The target is human mitochondrial mRNA pseudouridine synthase RPUSD3.

Target sequence: LGVRPVPEDAGFGTEARHQRQPRGSCQRSGPLGDQPFAGLLPKNLSREELVDALRAAVVDRKGPLVTLNKPQGLPVTGKPGELTLFSVLPELSQSLGLREQELQVVRASGKESSGLVLLSSCPQTASRLQKYFTHARRAQRPTATYCAVTDGIPAASEGKIQAALKLEHIDGVNLTVPVKAPSRKDILEGVKKTLSHFRVVATGSGCALVQLQPLTVFSSQLQVHMVLQLCPVLGDHMYSARVGTVLGQRFLLPAENNKPQRQVLDEALLRRLHLTPSQAAQLPLHLHLHRLLLPGTRARDTPVELLAPLPPYFSRTLQCLGLRLQ

Starting nanobody, numbered sequentially: EVQLVESGGGLVKPGGSLRLSCAASGFTFSNYAAAWFRQAPGKEREFVSAISWSGSTYYADSVKGRFTISRDNAKNSLYLQMNSLRAEDTAVYYCAATPGYEDFYSSHDYDYWGQGTLVTVSS

Here is the predicted structure of the unmutated complex.
Amino acid sequence: LGVRPVPEDAGFGTEARHQRQPRGSCQRSGPLGDQPFAGLLPKNLSREELVDALRAAVVDRKGPLVTLNKPQGLPVTGKPGELTLFSVLPELSQSLGLREQELQVVRASGKESSGLVLLSSCPQTASRLQKYFTHARRAQRPTATYCAVTDGIPAASEGKIQAALKLEHIDGVNLTVPVKAPSRKDILEGVKKTLSHFRVVATGSGCALVQLQPLTVFSSQLQVHMVLQLCPVLGDHMYSARVGTVLGQRFLLPAENNKPQRQVLDEALLRRLHLTPSQAAQLPLHLHLHRLLLPGTRARDTPVELLAPLPPYFSRTLQCLGLRLQ
Amino acid sequence: EVQLVESGGGLVKPGGSLRLSCAASGFTFSNYAAAWFRQAPGKEREFVSAISWSGSTYYADSVKGRFTISRDNAKNSLYLQMNSLRAEDTAVYYCAATPGYEDFYSSHDYDYWGQGTLVTVSS
């Protein structure tokens, strides 16, 4: 059940939508020890197994639109021969009974996040929705809401995060780097101003459940936006090392000197999550595209809300930390 | 002023070849992902091929094996080698570029666009 009508106000969710999650406790990792997180894709999936997993991940079908709850770690695009969402769309289309119609990606998040992917078997519908999303972003009208668990609690309960970002290739790794006070030359060299809105939904155990609404498109912008708030997303093994701590205070470290490394969590947080340091180094990114707002299928129809359930590892973390959506 | 200018379109017989070029100016092309899109008469613009700023390439299924995208950052140029052309390849081909984005192939995620060059494949 991933679709329902919603009001034209596509901002953050409403209080009338109550979900109760268990508080303050969670199940320990199982007796096997080293499989810490339910709901992740197996490594070494075959092509057929990936198609089967994606078919099982369909949360809604309406006309030409197919909505998936994408598992964390699945790339949308990649090198030739690499298993990606894009690479298996023909097989997925066949398995869904859409034989001669090619599924097109209308909206998706990147490899490291999970959540909604919107596909269309109709090119006209795909183009119309892509225009809608771009227009909405440019009008600062959010249509996408991510949920994130952060290590640290933002100082404000809601706000905007603005940052100029650039892609850098550093020691064989593509990284998103903030640029202070970008010049006109910086803009022409590929620096792009980015914007997201955030709202803290709940706090507990030194962590926050945060809703994030991007209003720009840039690789890893939400992860870096949260790093800039000194509250890295849980499971961020690319950017979390940019937040340092001295005498209990957090600060930003230079991006160029702080390459990706496995996120380090303090002992109290590890205990609360029932994780060893080895398991914490394998935490999946807790960034999930939870809600998309679409225009109705006809001019007079109410807008449609698409929802993707939180992955099991995400729900476990909320339970362990005593966090819940409100 | 930022510009992308396509060239190399024309009339070609089925089975033939063309090479499209896109000259970029007014920005640091090497820091941008670049792509080719096409639009046939009466149809929506569709993705053809992309090349990331780091050089990884992507192709629509309909052109895989027949088309090759490449870039020459020293010349601020993007290319599309089109072989084994078919009537359904007839379209206006557009060059596009964007910074900071590698995973989408939606036309609406690209910041800069050329005016297009027409490719006609017919007997």
């Amino acid at each position: 059940l991933g679709v329902r009508p919603v009001p034209e106000d596509a901002g953050f969710g409403t209080e009338a939508r109550h979900q109760r999650q268990p508080r303050g406790s969670c199940q320990r990792s199982g007796p096997l020890g080293d499989q810490p997180f339910a709901g992740l894709l197996p490594k070494n999936l075959s092509r057929e197994e990936l198609v089967d997993a994606l078919r099982a991940a369909v949360v809604d079908r309406k006309g030409p639109l197919v909505t998936l709850n994408k598992p964390q770690g699945l790339p949308v695009t990649g090198k030739p021969g690499e298993l990606t969402l894009f690479s298996v769309l023909p097989e997925l289309s066949q398995s869904l009974g859409l034989r001669e119609q090619e599924l097109q990606v209308v909206r998706a998040s990147g490899k490291e996040s999970s959540g909604l992917v919107l596909l269309s078997s109709c090119p006209q519908t795909a183009s119309r929705l892509q225009k809608y999303f771009t227009h909405a972003r440019r009008a600062q009208r959010p249509t996408a809401t991510y949920c994130a668990v952060t290590d640290g609690i933002p100082a404000a309960s809601e706000g905007k995060i603005q940052a100029a970002l650039k892609l850098e290739h550093i020691d064989g790794v593509n990284l998103t780097v903030p640029v202070k006070a970008p010049s006109r030359k910086d803009i022409l060299e590929g620096v792009k101003k980015t914007l997201s809105h955030f709202r803290v939904v709940a706090t507990g155990s030194g962590c926050a459940l945060v809703q994030l609404q991007p209003l720009t498109v840039f690789s890893s912008q939400l992860q870096v936006h949260m790093v800039l708030q000194l509250c890295p997303v849980l499971g961020d093994h690319m950017y979390s090392a940019r937040v340092g701590t001295v005498l209990g205070q957090r600060f930003l470290l230079p991006a160029e000197n702080n390459k990706p490394q496995r996120q380090v969590l303090d002992e109290a947080l590890l205990r609360r999550l029932h994780l060893t340091p080895s398991q914490a180094a394998q935490l999946p990114l807790h960034l999930h595209l939870h809600r998309l707002l679409l225009p109705g299928t006809r001019a007079r129809d109410t807008p449609v809300e698409l929802l993707a359930p939180l992955p099991p590892y995400f729900s476990r973390t909320l339970q362990c930390l005593g966090l819940r959506l409100q | 002023e930022v510009q992308l200018v396509e060239s190399g379109g024309g009339l070609v017989k089925p089975g033939g070849s063309l090479r499209l070029s896109c000259a970029a100016s007014g920005f640091t092309f090497s820091n941008y992902a670049a792509a080719w899109f096409r639009q046939a008469p009466g149809k929506e613009r569709e993705f053809v091929s992309a090349i990331s700023w780091s050089g990884s390439t992507y192709y629509a299924d309909s052109v895989k094996g027949r088309f090759t995208i490449s870039r020459d950052n020293a010349k601020n140029s993007l290319y599309l080698q089109m072989n084994s052309l078919r009537a359904e390849d007839t379209a206006v081909y557009y060059c596009a570029a964007t910074p900071g984005y590698e995973d989408f192939y939606s036309s609406h995620d690209y910041d800069y666009w050329g005016q297009g060059t027409l490719v006609t494949v017919s007997s």

Every structure here, and every verdict on whether binding strengthens, weakens or holds, is computed rather than measured.

## Design 1

What happens when the binder's CDR3 receives S107T and D109E?

Prediction: Predicted affinity decreases sharply, and the starting nanobody remains the template. Binder S107 only grazes target Q130, while D109 forms a salt bridge with target R137. Both mutations are conservative, but the design cannot be placed reliably on the target, so no new contacts explain the loss.

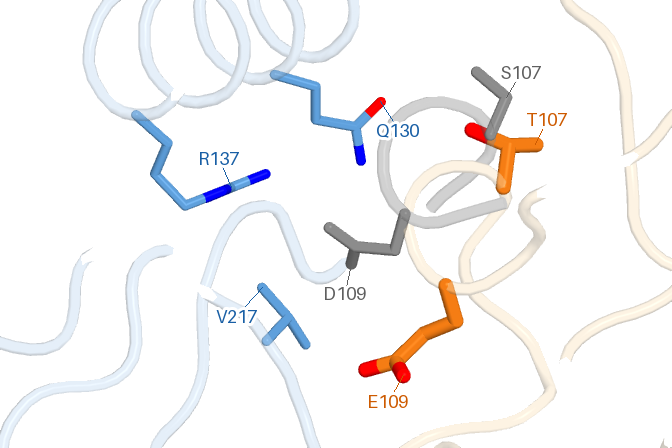
S107T and D109E with target Q130, R137 and V217, showing old side chains in gray, new ones in orange and target residues in blue. Here and below, any dashes link polar atoms that lie close in one sampled model; a bond that most other predictions lack is treated as absent in the text.

## Design 2

How does T28R in CDR1 affect binding?

Prediction: Predicted affinity decreases. Like the threonine, binder R28 makes a backbone hydrogen bond with target L188 and rests against E189, and it adds a salt bridge to that glutamate. However, the binder shifts, separating its W53 from target E168 and its Y58 from target T77. These losses may outweigh the new charge pair.

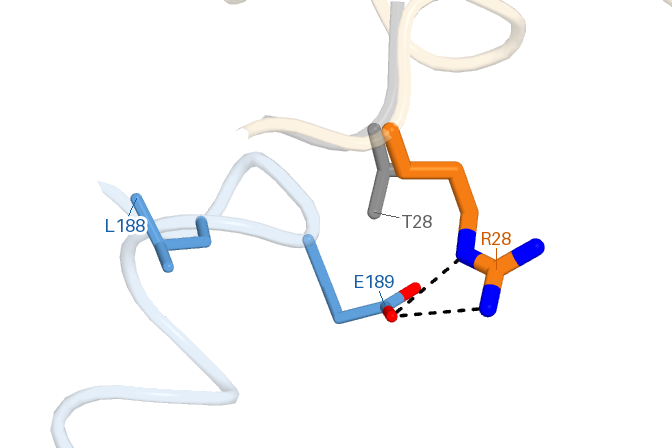
T28R with target L188 and E189.

## Design 3

What follows from pairing S54E in CDR2 with D109E in CDR3?

Prediction: The pair decreases predicted affinity. Binder E54 turns a faint contact with target N174 into a hydrogen bond, but position 109 trades its salt bridge with target R137 for packing against V217. Binder G100 also loses its hydrogen bonding to target S219. Either loss could matter, and neither mutation is tested alone.

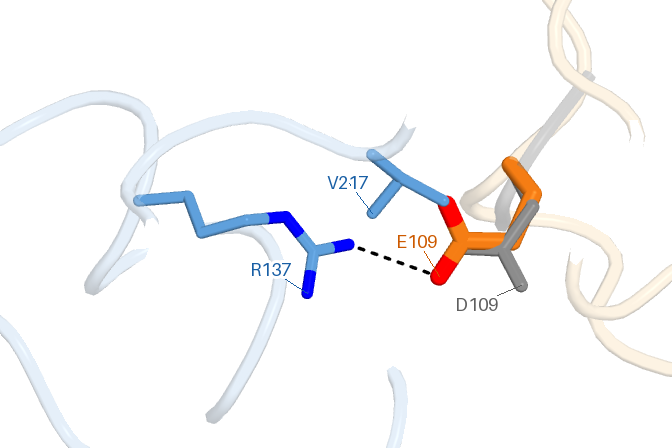
D109E with target R137 and V217.

## Design 4

What do framework D61K and CDR3 T98E and S106E do together?

Prediction: Predicted affinity increases greatly, and this design becomes the template. Binder D61 sits near the like charge of target E102, whereas K61, in a shifted pose, packs against that residue and hydrogen-bonds to its backbone. Binder E98 forms a salt bridge with target K192, which threonine hardly reaches. Position 106 leaves target Q130 to form salt bridges with R107 and R137. Better charge matching is a likely explanation, though the credit belongs to the set.

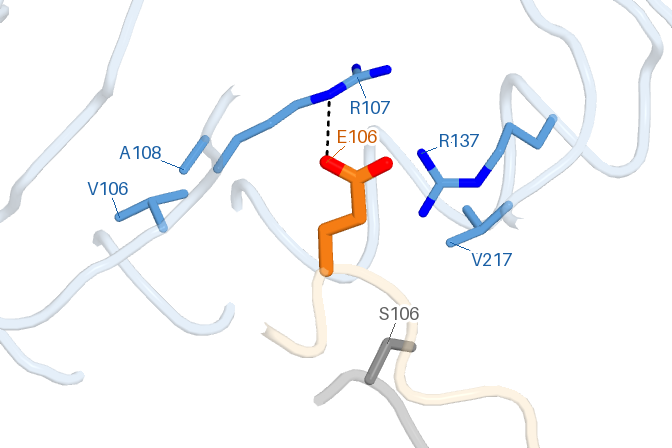
S106E with target V106, R107, A108, R137 and V217, the old binder overlaid on the new pose.

## Design 5

How does the template respond to Y101M, E106D and D109E, all in CDR3?

Prediction: Predicted affinity is essentially unchanged, and the template stays. Binder Y101 only brushes target S219, and M101 finds no steady partner. As the pose shifts, binder D106 gives up the salt bridges with target R107 and R137 and lies against Q130. Binder position 109 moves its salt bridge from target R138 to R137 and hydrogen-bonds to T134, which may compensate.

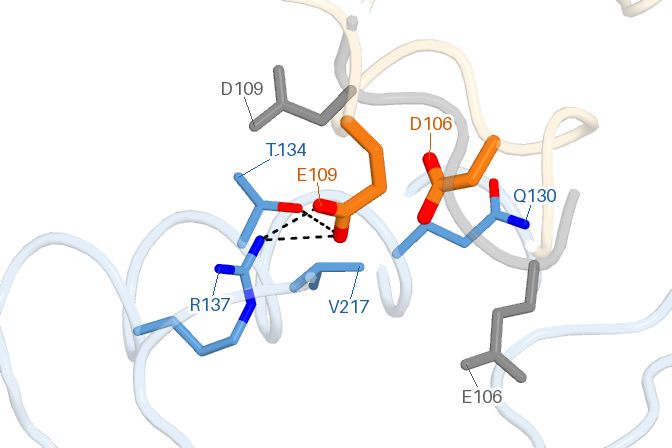
E106D and D109E with target Q130, T134, R137 and V217, the old binder overlaid on the new pose.

## Design 6

What is the effect of E106D with H108F in CDR3?

Prediction: There is a slight decrease in predicted affinity. Binder D106 keeps the salt bridge with target R107 but holds R137 only through a backbone hydrogen bond. Binder F108 packs against target Q130 as histidine does, without its hydrogen bond. Retaining part of the charge pairing may keep the cost small.

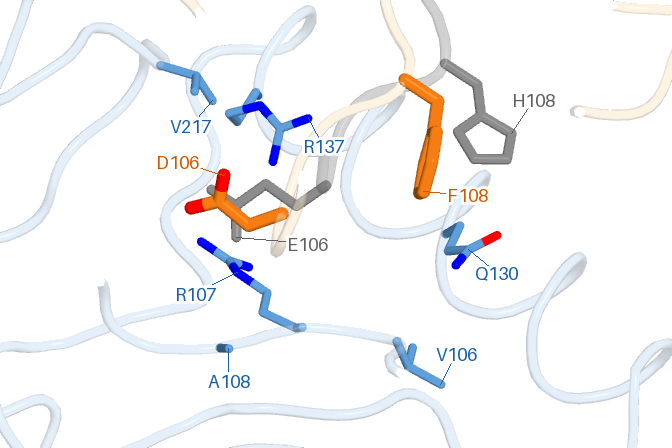
E106D and H108F with target V106, R107, A108, Q130, R137 and V217.

## Design 7

What does H108F do alone?

Prediction: Predicted affinity holds about steady, and the mutation is not adopted. The new ring still lies against target Q130, and binder F104 gains contact with target R107. Histidine's hydrogen bond to Q130 therefore seems dispensable when packing is preserved.

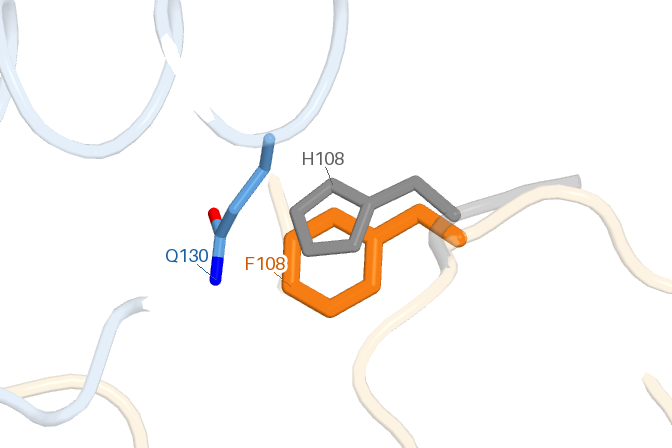
H108F with target Q130.

## Design 8

What does E106D do alone?

Prediction: Predicted affinity decreases steeply. Binder position 106 loses its salt bridges with target R107 and R137 and settles against Q130. The pose shifts, and binder Y32 lets go of target L188. Aspartate has the same charge as glutamate but is one methylene shorter, so reach appears to matter in this template.

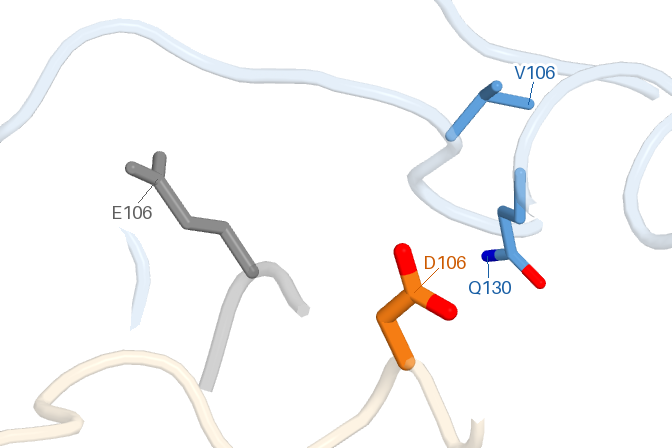
E106D with target V106 and Q130, the old binder overlaid on the new pose.

## Design 9

How does the CDR3 combination E106S, H108D and D109E fare?

Prediction: A large decrease in predicted affinity results. Binder S106 cannot form salt bridges with target R107 and R137, and merely skims Q130 and T134. Binder position 108 leaves target Q130 for T134 and a backbone hydrogen bond with R138, while binder E109 pairs with target R137 instead of R138. These contacts apparently cannot replace those lost.

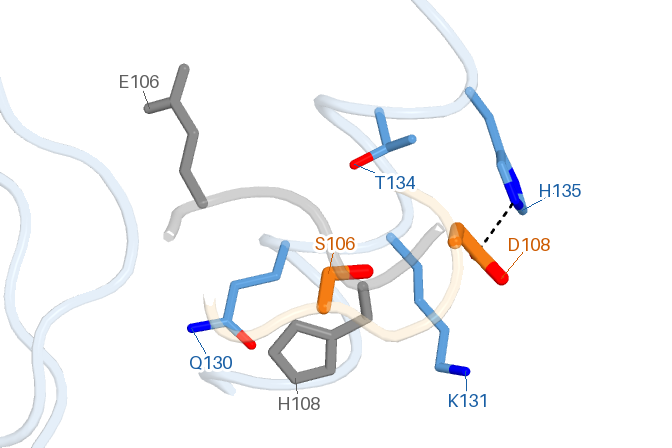
E106S and H108D with target Q130, K131, T134 and H135, the old binder overlaid on the new pose.

## Design 10

What comes of S54T in CDR2 together with E102D in CDR3?

Prediction: Predicted affinity increases, and both mutations enter the template. Binder T54, like serine, makes only glancing contact with target K79 and N174. Binder D102 keeps the backbone hydrogen bond to target S219 and adds one through its side chain. The shorter acid may fit better here, although its effect is not separated from that of S54T.

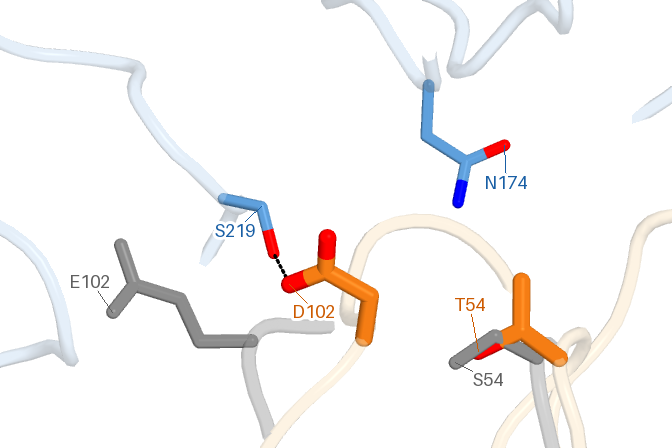
E102D and S54T with target N174 and S219, the old binder overlaid on the new pose.

## Design 11

How does G100P in CDR3 affect binding?

Prediction: It greatly decreases predicted affinity. Binder G100 makes a backbone-to-backbone hydrogen bond with target S219. Proline lacks an amide hydrogen and restricts the backbone, so it may disrupt that bond or the loop's shape. No reliable pose is available to confirm either idea.

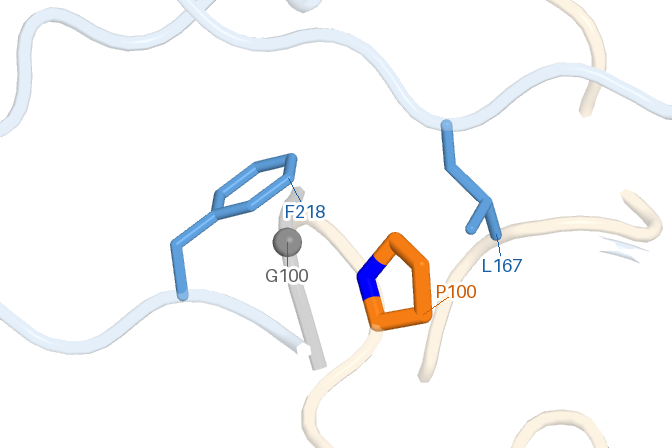
G100P with target L167 and F218.

## Design 12

What happens when S56D in CDR2 joins D103E and E106D in CDR3?

Prediction: Predicted affinity decreases. Binder position 56 exchanges packing against target T77 and G78 for a salt bridge with K79 and contact with P80. Binder E103 still touches target V76 but lacks aspartate's hydrogen bonds to V76 and T77. In the shifted pose, binder D106 leaves target R107, R137 and V217 for Q130. The new salt bridge seems too little to offset these losses.

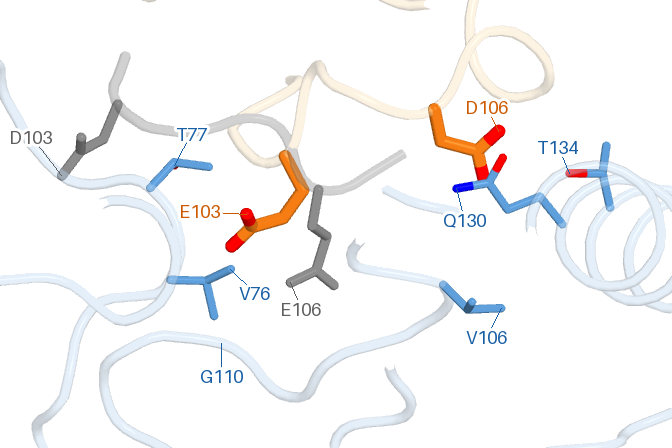
E106D and D103E with target V76, T77, V106, G110, Q130 and T134, the old binder overlaid on the new pose.

## Design 13

What results from N31R in CDR1 with D103E and E106D in CDR3?

Prediction: The decrease in predicted affinity is large. Binder position 31 swaps a hydrogen bond to the backbone of target E189 for a salt bridge with E168, but comes close to the target's positive K166. Binder E103 loses the hydrogen bonds to target V76 and T77, and binder D106 bonds to target Q130 instead of the arginines. Repulsion and lost polar contacts may both contribute.

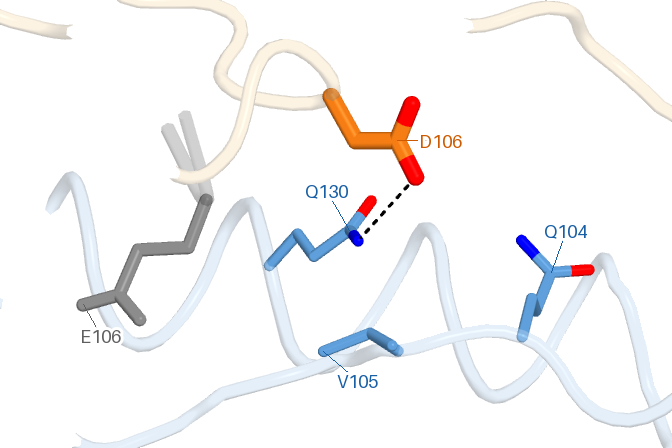
E106D with target Q104, V105 and Q130, the old binder overlaid on the new pose.

## Design 14

What results from N31R in CDR1 with Y101L and E106D in CDR3?

Prediction: Predicted affinity increases slightly, making this the template. Binder R31 replaces asparagine's hydrogen bond to target E189 with packing, pairs with E168 and hydrogen-bonds to the backbone of L167. Binder L101, like tyrosine, scarcely meets the target. The pose shifts, and binder D106 again exchanges the target arginines for Q130. The contacts of R31, with binder D103 intact, may offset that loss, but no single mutation can take the credit.

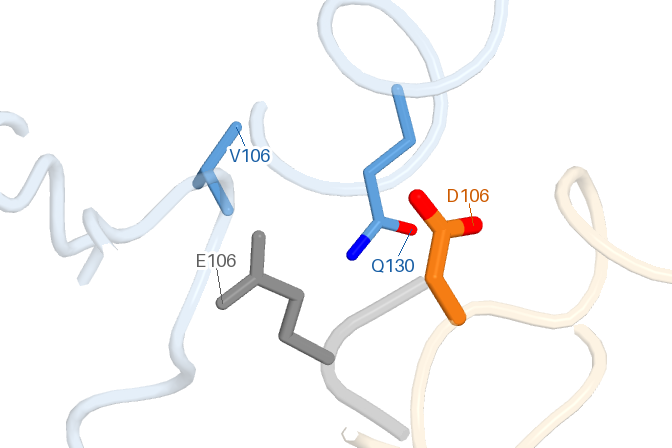
E106D with target V106 and Q130, the old binder overlaid on the new pose.

## What the target favors

Design 14 is the best overall, with far higher predicted affinity than the start. It carries N31R, S54T, D61K, T98E, Y101L, E102D and S106D.

Final sequence: EVQLVESGGGLVKPGGSLRLSCAASGFTFSRYAAAWFRQAPGKEREFVSAISWTGSTYYAKSVKGRFTISRDNAKNSLYLQMNSLRAEDTAVYYCAAEPGLDDFYDSHDYDYWGQGTLVTVSS

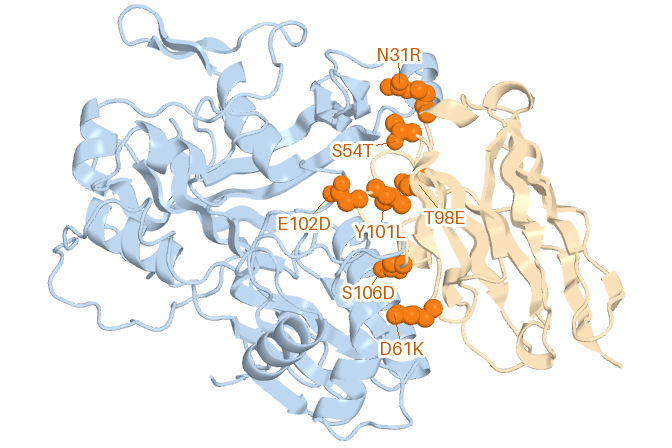
The final complex, with the target in pale blue, the binder in pale orange and side chains that differ from the start as orange spheres.

The predictions favor an acidic CDR3 facing the target's basic residues: binder E98, D109 and D111 pair with target K192, R137 and R138, respectively. They also favor binder glycine at 100 and aspartate at 102 against target S219, and aspartate at 103 against target T77. Binder K61 and R31 belong to favorable combinations, but neither is tested alone.

Aromatic residues supply much of the modelled packing: binder F27 and Y32 on target L188, W53 on the target's L167 to H169 strand, Y58 on target T77 and G78, and Y105 on target F86 and V105. Binder position 108 accepts histidine or phenylalanine, and 101 appears tolerant.

The predictions argue against binder proline at 100 and arginine at 28, and against treating the two acids as interchangeable. No design with D103E or D109E improves on its template. At binder position 106, glutamate is strongly favored in the direct comparison, and aspartate is tolerated only alongside certain other mutations. A new salt bridge is best judged together with the contacts it displaces.